Substitutions in a minibinder against a histidine-containing phosphotransfer protein

The target is a histidine-containing phosphotransfer protein from Pentapetalae: MNSNQLQHQVLYMRRSLFDQGYLDSEQLIQLEDLQDDANPNFVEEVVSLFYSDSARLIQNIEQTLSNRPVDFSRLDDILHQFKGSCSSIGAKKVKDACSQFREYCNAGNAEGCSRSFQLIKQEYETLRRRLESYFQMVKQAKAA

The starting design is a 64-residue minibinder: MEEEIEELRKMLLKELREMRDEANEKIKEAGGDKKEKEAIKIAFLRGFAGKVAAFEDIKEKAER

Predicted starting complex, target first:
Amino acid sequence: MNSNQLQHQVLYMRRSLFDQGYLDSEQLIQLEDLQDDANPNFVEEVVSLFYSDSARLIQNIEQTLSNRPVDFSRLDDILHQFKGSCSSIGAKKVKDACSQFREYCNAGNAEGCSRSFQLIKQEYETLRRRLESYFQMVKQAKAA
Amino acid sequence: MEEEIEELRKMLLKELREMRDEANEKIKEAGGDKKEKEAIKIAFLRGFAGKVAAFEDIKEKAER
């Protein structure tokens, strides 16, 4: 692809992420406002930290759900952190799934928690793949 | 109500910029210490995420 085609593909991928609910445009634009000439990699740095934080939080949820009795208070705390981490980059779909999961957690509904965990893992992996593709395209468009 | 949320967003952005600049300064001061730099980045992310989440909670309550 030439430079114009790459830039169009970036805009298309970005619009798709908003339209499908994976990213909140207001929150992503807010993050992007912090990237400037003095901080040229800021967005990618925050997104990279989001990936590692998400992996840790998902592992912690899995461990907590595997214990008996289920520690719903700890689970709620982890989900609060995860929801907050999602807000840093505008990860709307995963953030909404965290909110739903917290409702089951507050109700002490272990079965609902297990179903919500499978959903969050699926939504996060989809988001991660989509974001990695998006930022790779952004990088290619910059280099062209 | 929308004007009040927008003013809070401007204050949030100002705070986030200050946090970013402070984290960058601390990372420079850490030199080649990779463990210290990673700890600074994690603390920054946690603080950044907390500020954004608090603002979003205020916004959600105002929209009810």

The target site is mostly helical. Its hydrophobic residues, L31, L34, F42, V46, L49 and F50, are joined by the small G84, S85, S87 and S88, by polar and charged residues such as E26, Q30, E45, K83 and K95, and by a loop carrying D36, A38 and N39. The binder meets it with two helices.

All structures and binding outcomes here are computed predictions, not laboratory measurements. Each candidate is compared with the parent sequence, the best design up to that point. Substitutions are always in the binder, and target residues are marked as such.

Would ordering candidate 1, with R to K at position 20 and L to K at position 45, give me a better binder?

Prediction: No, a far worse binder, so the parent sequence stays. In the first helix, R20 forms a salt bridge with target D36 and a hydrogen bond to the backbone of target L34. In the second, L45 rests against target L49 and D53. The candidate cannot be placed reliably on the target, so its contacts are unknown. A charge at position 45 may suit that partly hydrophobic spot poorly, but the two lysines are not tested apart.

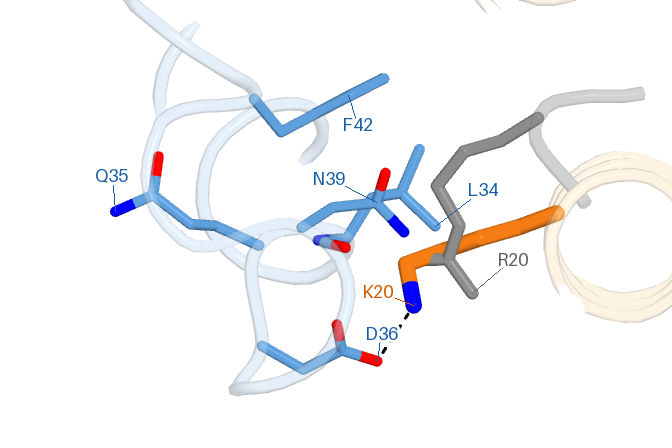
R to K at position 20, with the old side chain gray, the new one orange, and target L34, D36, N39 and F42 blue. Each close-up shows one of several predicted models, with close polar atoms joined by dashes; the text goes by what most predictions agree on, which may be fewer bonds.

Is candidate 2, with N to T at position 24, F to Y at position 48 and E to F at position 56, bad news for binding?

Prediction: Yes, it is bad news, and it is set aside. T24 keeps the hydrogen bond to target N39, and Y48 adds one to the backbone of target L31. F56 lies against target E26, Q27 and Q30 but gives up the glutamate's hydrogen bond to target Q27. These mixed changes do not single out a cause.

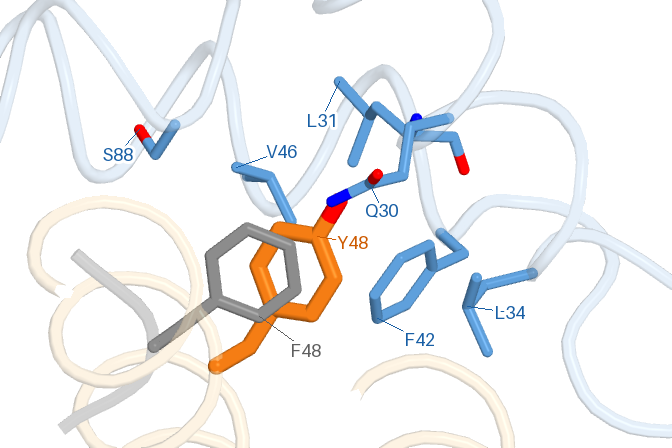
F to Y at position 48, among target L31, L34, F42 and V46.

How does candidate 3, with R to Y at position 9 and K to R at position 41, affect binding?

Prediction: Negatively, so neither substitution is kept. Y9 touches target Q30, replacing the arginine's salt bridge to target E26. R41 still meets target L49 but lacks the lysine's salt bridge to target E45. Losing two charge pairs plausibly accounts for the decline.

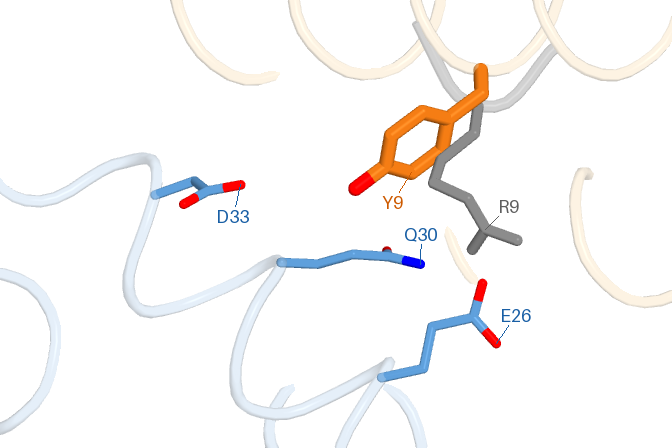
R to Y at position 9, near target E26, Q30 and D33.

What happens to binding when candidate 4 carries K to R at position 41, F to Y at position 48 and A to F at position 49?

Prediction: Binding probably improves, and this becomes the parent sequence. In the second helix, A49 hardly reaches the target, whereas F49 fits against target V46, L49, F50, S85 and S88. Y48 keeps the ring's hydrophobic contacts and bonds to the backbone of target S88. R41 retains the salt bridge to target E45 and adds a hydrogen bond to target N39. Filling the space at position 49 is a likely contributor, though the three substitutions share the credit.

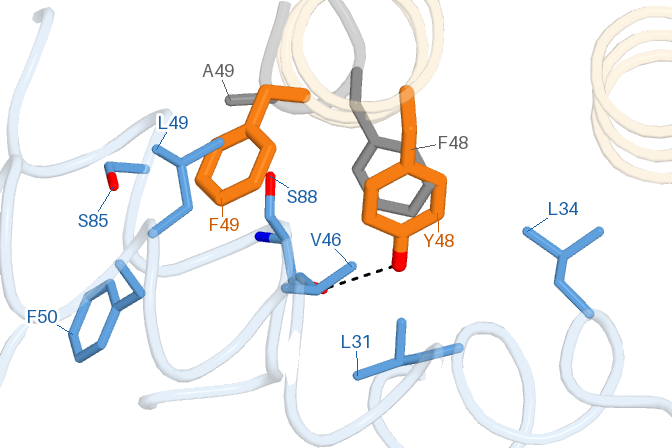
F to Y at position 48 and A to F at position 49, with target L31, L34, V46, L49, F50 and S88.

Is binding stronger or weaker in candidate 5, with L to K at position 16 and F to W at position 49?

Prediction: Much weaker, and the parent sequence stands. K16 trades hydrophobic contact with target L34 for a hydrogen bond to target Q30. W49 reaches target D53 and G84 but leaves target V46 and S88. The lost leucine contact, the bulkier ring or both could be responsible.

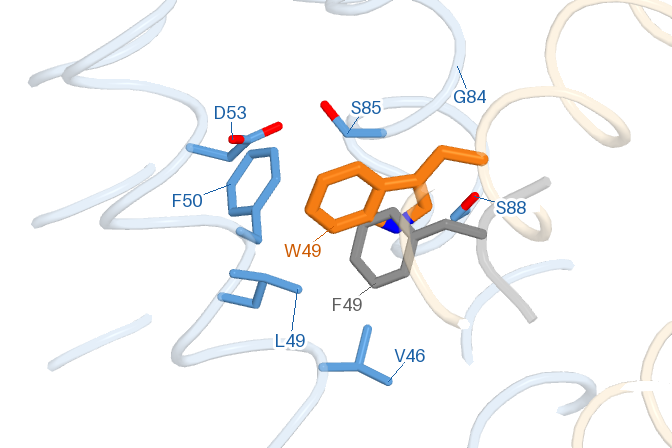
F to W at position 49, among target V46, L49, F50, D53 and S85.

Does candidate 6, with N to F at position 24, E to N at position 56 and D to Q at position 57, have better affinity than the parent sequence?

Prediction: No, far poorer affinity, so it is dropped. N56 forms hydrogen bonds to target Q27 and S87 but loses the salt bridge to target K95. F24, like N24, only grazes target A38 and N39, and Q57 loses a faint contact with target H80. Removing two negative charges near a basic patch may hurt, as may leaving a phenyl ring with little to cover it.

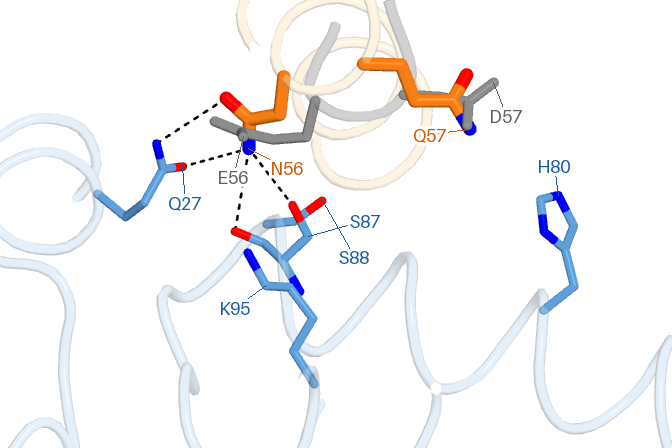
E to N at position 56 and D to Q at position 57, near target Q27, H80, S87 and K95.

Would ordering candidate 7, with R to K at position 20 and R to N at position 41, give me a better binder?

Prediction: No, an equivalent binder, and the parent sequence is retained. K20 reproduces the arginine's salt bridge to target D36 and its bond to the backbone of target L34. N41 holds target E45 by a hydrogen bond in place of a salt bridge. Lysine appears to serve at position 20, which points to position 45 as the likelier trouble in candidate 1.

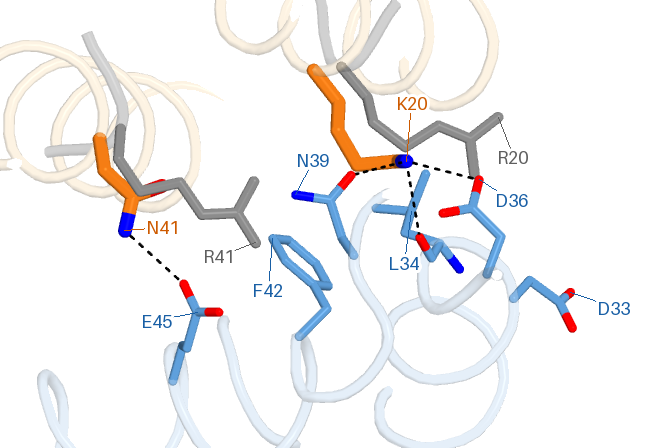
R to K at position 20 and R to N at position 41, with target L34, D36, N39 and E45.

May I ask whether candidate 8, with L to K at position 13, R to N at position 17 and F to Y at position 44, is bad news for binding?

Prediction: It is neither good nor bad, and nothing is carried forward. K13 loses touch with target Q30, and N17 loses the salt bridge to target D33, while Y44 stays against target F42. Those two first-helix contacts seem dispensable, although a new bond from binder D57 to target H80 may compensate.

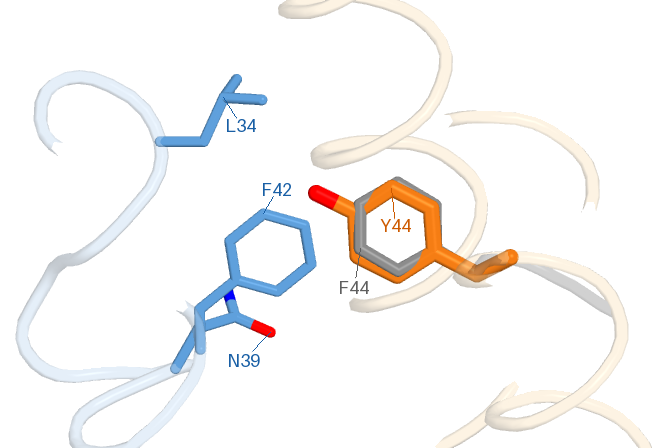
F to Y at position 44, beside target L34, N39 and F42.

What is the effect on binding of candidate 9, with F to L at position 44 and L to A at position 45?

Prediction: Positive, and both substitutions enter the parent sequence. L44 keeps contact with target F42 and adds target N39. A45 still touches target E45 but no longer reaches target F42. Nearby, binder Y48 gains a hydrogen bond to target Q30, and binder R41 gains one to the backbone of target A38. Smaller side chains may let the second helix settle more comfortably.

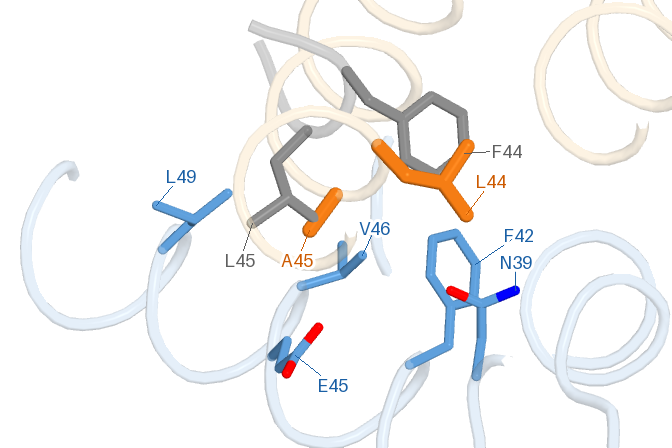
F to L at position 44 and L to A at position 45, with target N39, F42, E45 and V46.

What happens to binding when candidate 10 carries L to G at position 13, N to Y at position 24 and F to M at position 49?

Prediction: Binding probably stays level, so the parent sequence is unchanged. G13 gives up target Q30. Y24 keeps a hydrogen bond to target D36 and lies along the loop. M49 covers target V46, L49, F50 and S88, suggesting that a flexible hydrophobic chain can stand in for the ring.

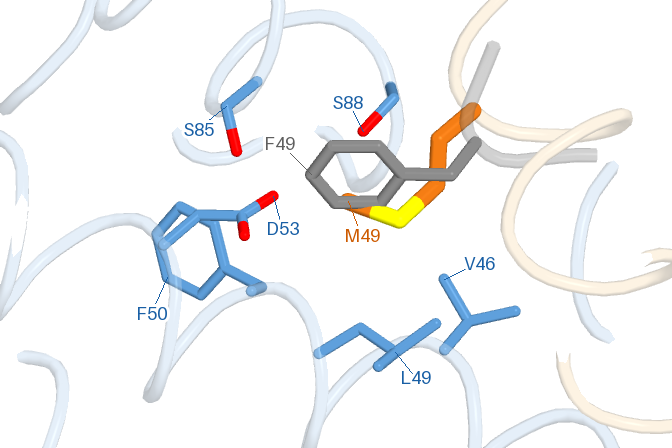
F to M at position 49, among target V46, L49, F50 and S88.

Which word fits the binding of candidate 11, with L to I at position 16, R to T at position 41 and Y to F at position 48: stronger or weaker?

Prediction: Weaker by a wide margin, and it is discarded. F48 keeps the ring contacts but, lacking a hydroxyl, loses the bonds to target Q30 and the backbone of target L31. T41 loses the bond to the backbone of target A38, and I16 keeps target L34 but not Q30. The missing hydrogen bonds are a reasonable explanation, though no substitution is isolated.

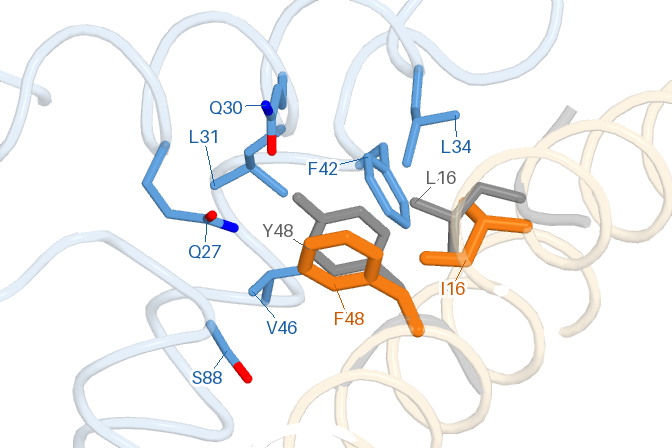
Y to F at position 48 and L to I at position 16, with target Q30, L31, L34 and F42.

Does candidate 12, with N to S at position 24 and E to D at position 60, improve on the parent sequence's affinity?

Prediction: No, affinity is poorer, and neither substitution stays. S24 preserves the hydrogen bonds to target D36 and N39 but loses contact with target A38. E60 pairs with target K83 and R102, whereas D60 reaches only the former. Both side chains are shorter, so reach may matter even when the chemistry is similar.

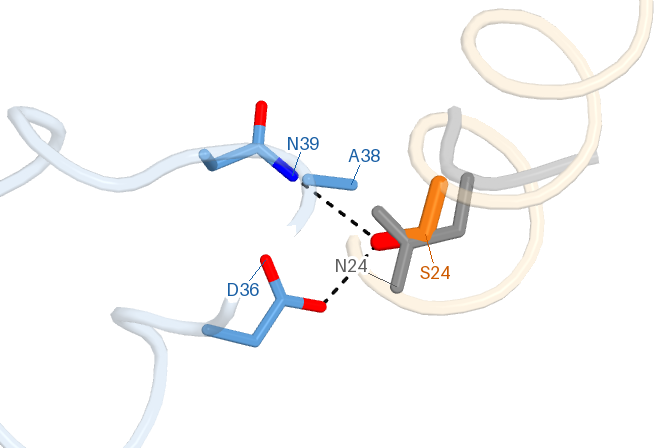
N to S at position 24, beside target D36, A38 and N39.

Would I get a better binder by ordering candidate 13, with E to M at position 38 and D to S at position 57?

Prediction: No, an equivalent one, so the parent sequence remains. M38 removes a negative charge near target E45 but makes no lasting contact. S57 keeps the aspartate's hydrogen bond to target H80. The repulsion may be minor, or its relief offset by the lost salt bridge between binder R9 and target E26.

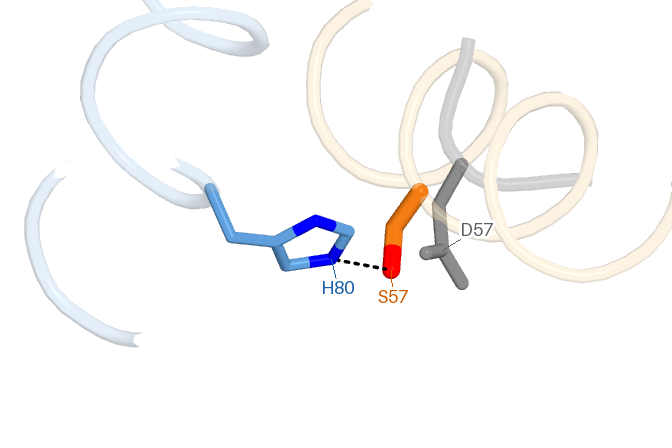
D to S at position 57, beside target H80.

Is it bad news for binding if candidate 14 has E to R at position 56 and E to D at position 60?

Prediction: Yes, it is bad news, and the candidate is not kept. R56 puts a positive charge next to target K95, where glutamate forms a salt bridge, and loses the bond to target Q27. D60 holds neither target K83 nor R102. This basic patch seems to disfavor a positive neighbor, a shortened acid or both.

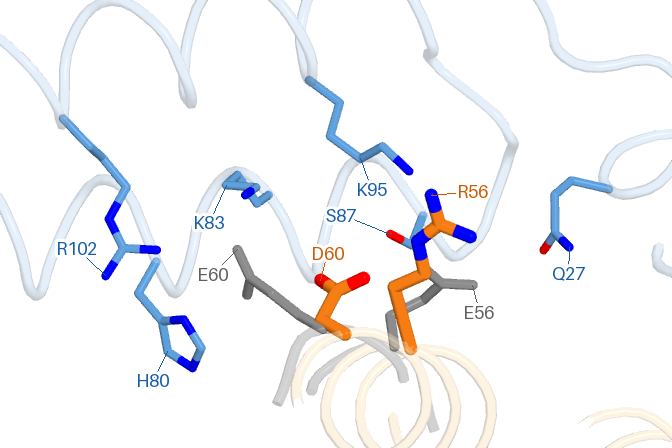
E to R at position 56 and E to D at position 60, near target Q27, K83, K95 and R102.

In brief, what is the effect on binding of candidate 15, with R to N at position 20 and Y to W at position 48?

Prediction: Strongly negative, leaving the parent sequence in place. The short, neutral N20 loses the salt bridge to target D36. W48 still meets target L31 and L34 but leaves target F42 and V46, and the binder shifts on the target. A lost anchor and an oversized ring could each contribute.

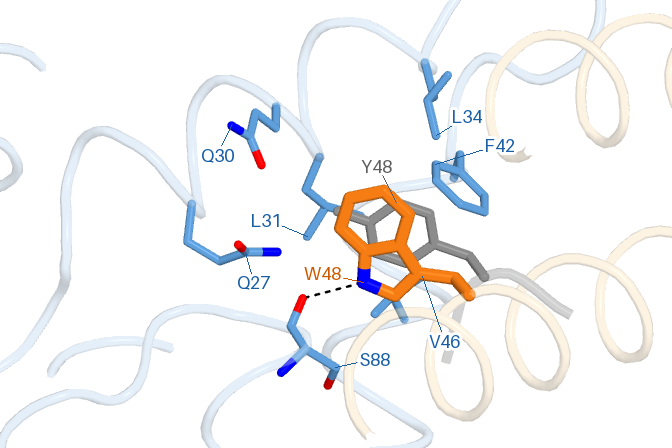
Y to W at position 48, among target Q30, L31, L34, F42 and V46.

What becomes of binding when candidate 16 carries L to D at position 13 and R to A at position 46?

Prediction: Binding probably deteriorates, so both substitutions are dropped. D13 replaces the leucine's packing against target Q30 with a hydrogen bond, and A46 scarcely reaches target L49, which R46 rests on. Binder Y48 also switches hydrogen-bond partners. Reduced packing may be the cost.

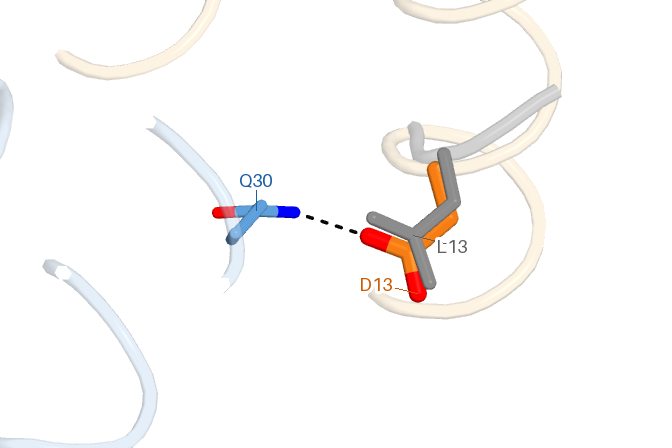
L to D at position 13, beside target Q30.

Does candidate 17, with R to E at position 46 and E to F at position 56, have better affinity than the parent sequence?

Prediction: Yes, better affinity, and both substitutions are kept. E46 maintains contact with target L49. F56 lies against target Q27 and S87, giving up the glutamate's hydrogen bond and salt bridge, while the backbone at binder F49 and A53 gains bonds to target S88. A snugger fit may outweigh those losses. F56 also appears in the poorer candidate 2, so it cannot take the credit alone.

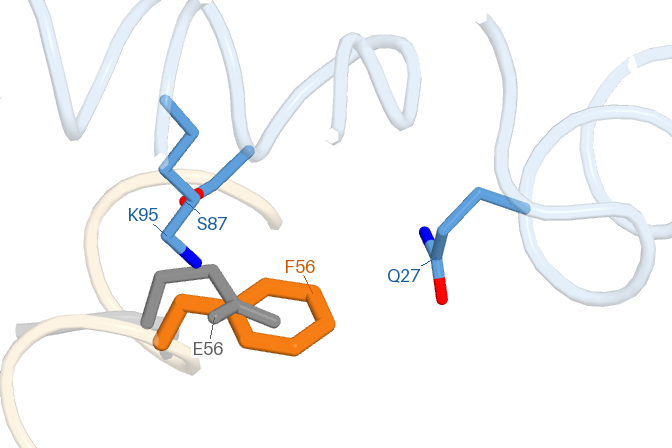
E to F at position 56, near target Q27, S87 and K95.

The best design overall is candidate 17: MEEEIEELRKMLLKELREMRDEANEKIKEAGGDKKEKEAIRIALAEGYFGKVAAFFDIKEKAER

It differs from the start by R41, L44, A45, E46, Y48, F49 and F56, all in the second helix. It is predicted to bind far better than the starting design, and its interface is modelled with confidence.

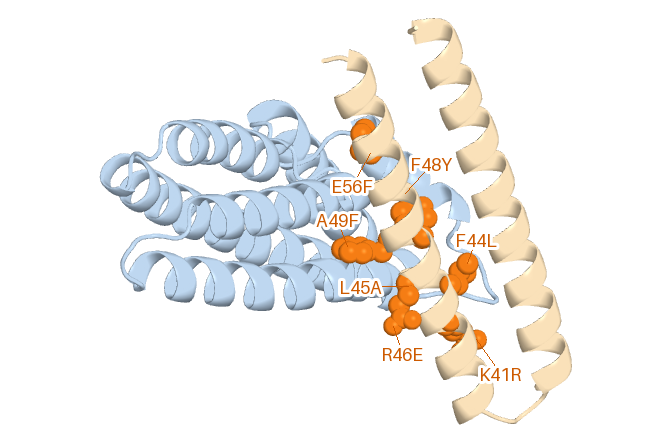
The final complex, with the target pale blue, the binder pale orange and side chains that differ from the start as orange spheres.

For this target, the predictions favor a hydrophobic center at binder positions 48 and 49. Tyrosine suits position 48, covering target L31, L34, F42 and V46 while offering a hydrogen bond. Phenylalanine, or perhaps methionine, suits position 49 against target L49, F50 and S88. Beside them, the favored pair is leucine at position 44 and alanine at position 45.

Around that center, the predictions favor a long positive side chain at position 20 for target D36, asparagine or possibly tyrosine at position 24 for the target loop, and glutamate at position 60 for target K83 and its basic neighbors. Position 56 accepts glutamate, or phenylalanine when accompanied by glutamate at position 46.

They argue against lysine at positions 16 and 45, tryptophan at positions 48 and 49, arginine at position 56, and aspartate at position 60. Each of these comes with other substitutions, so each warning is an inference.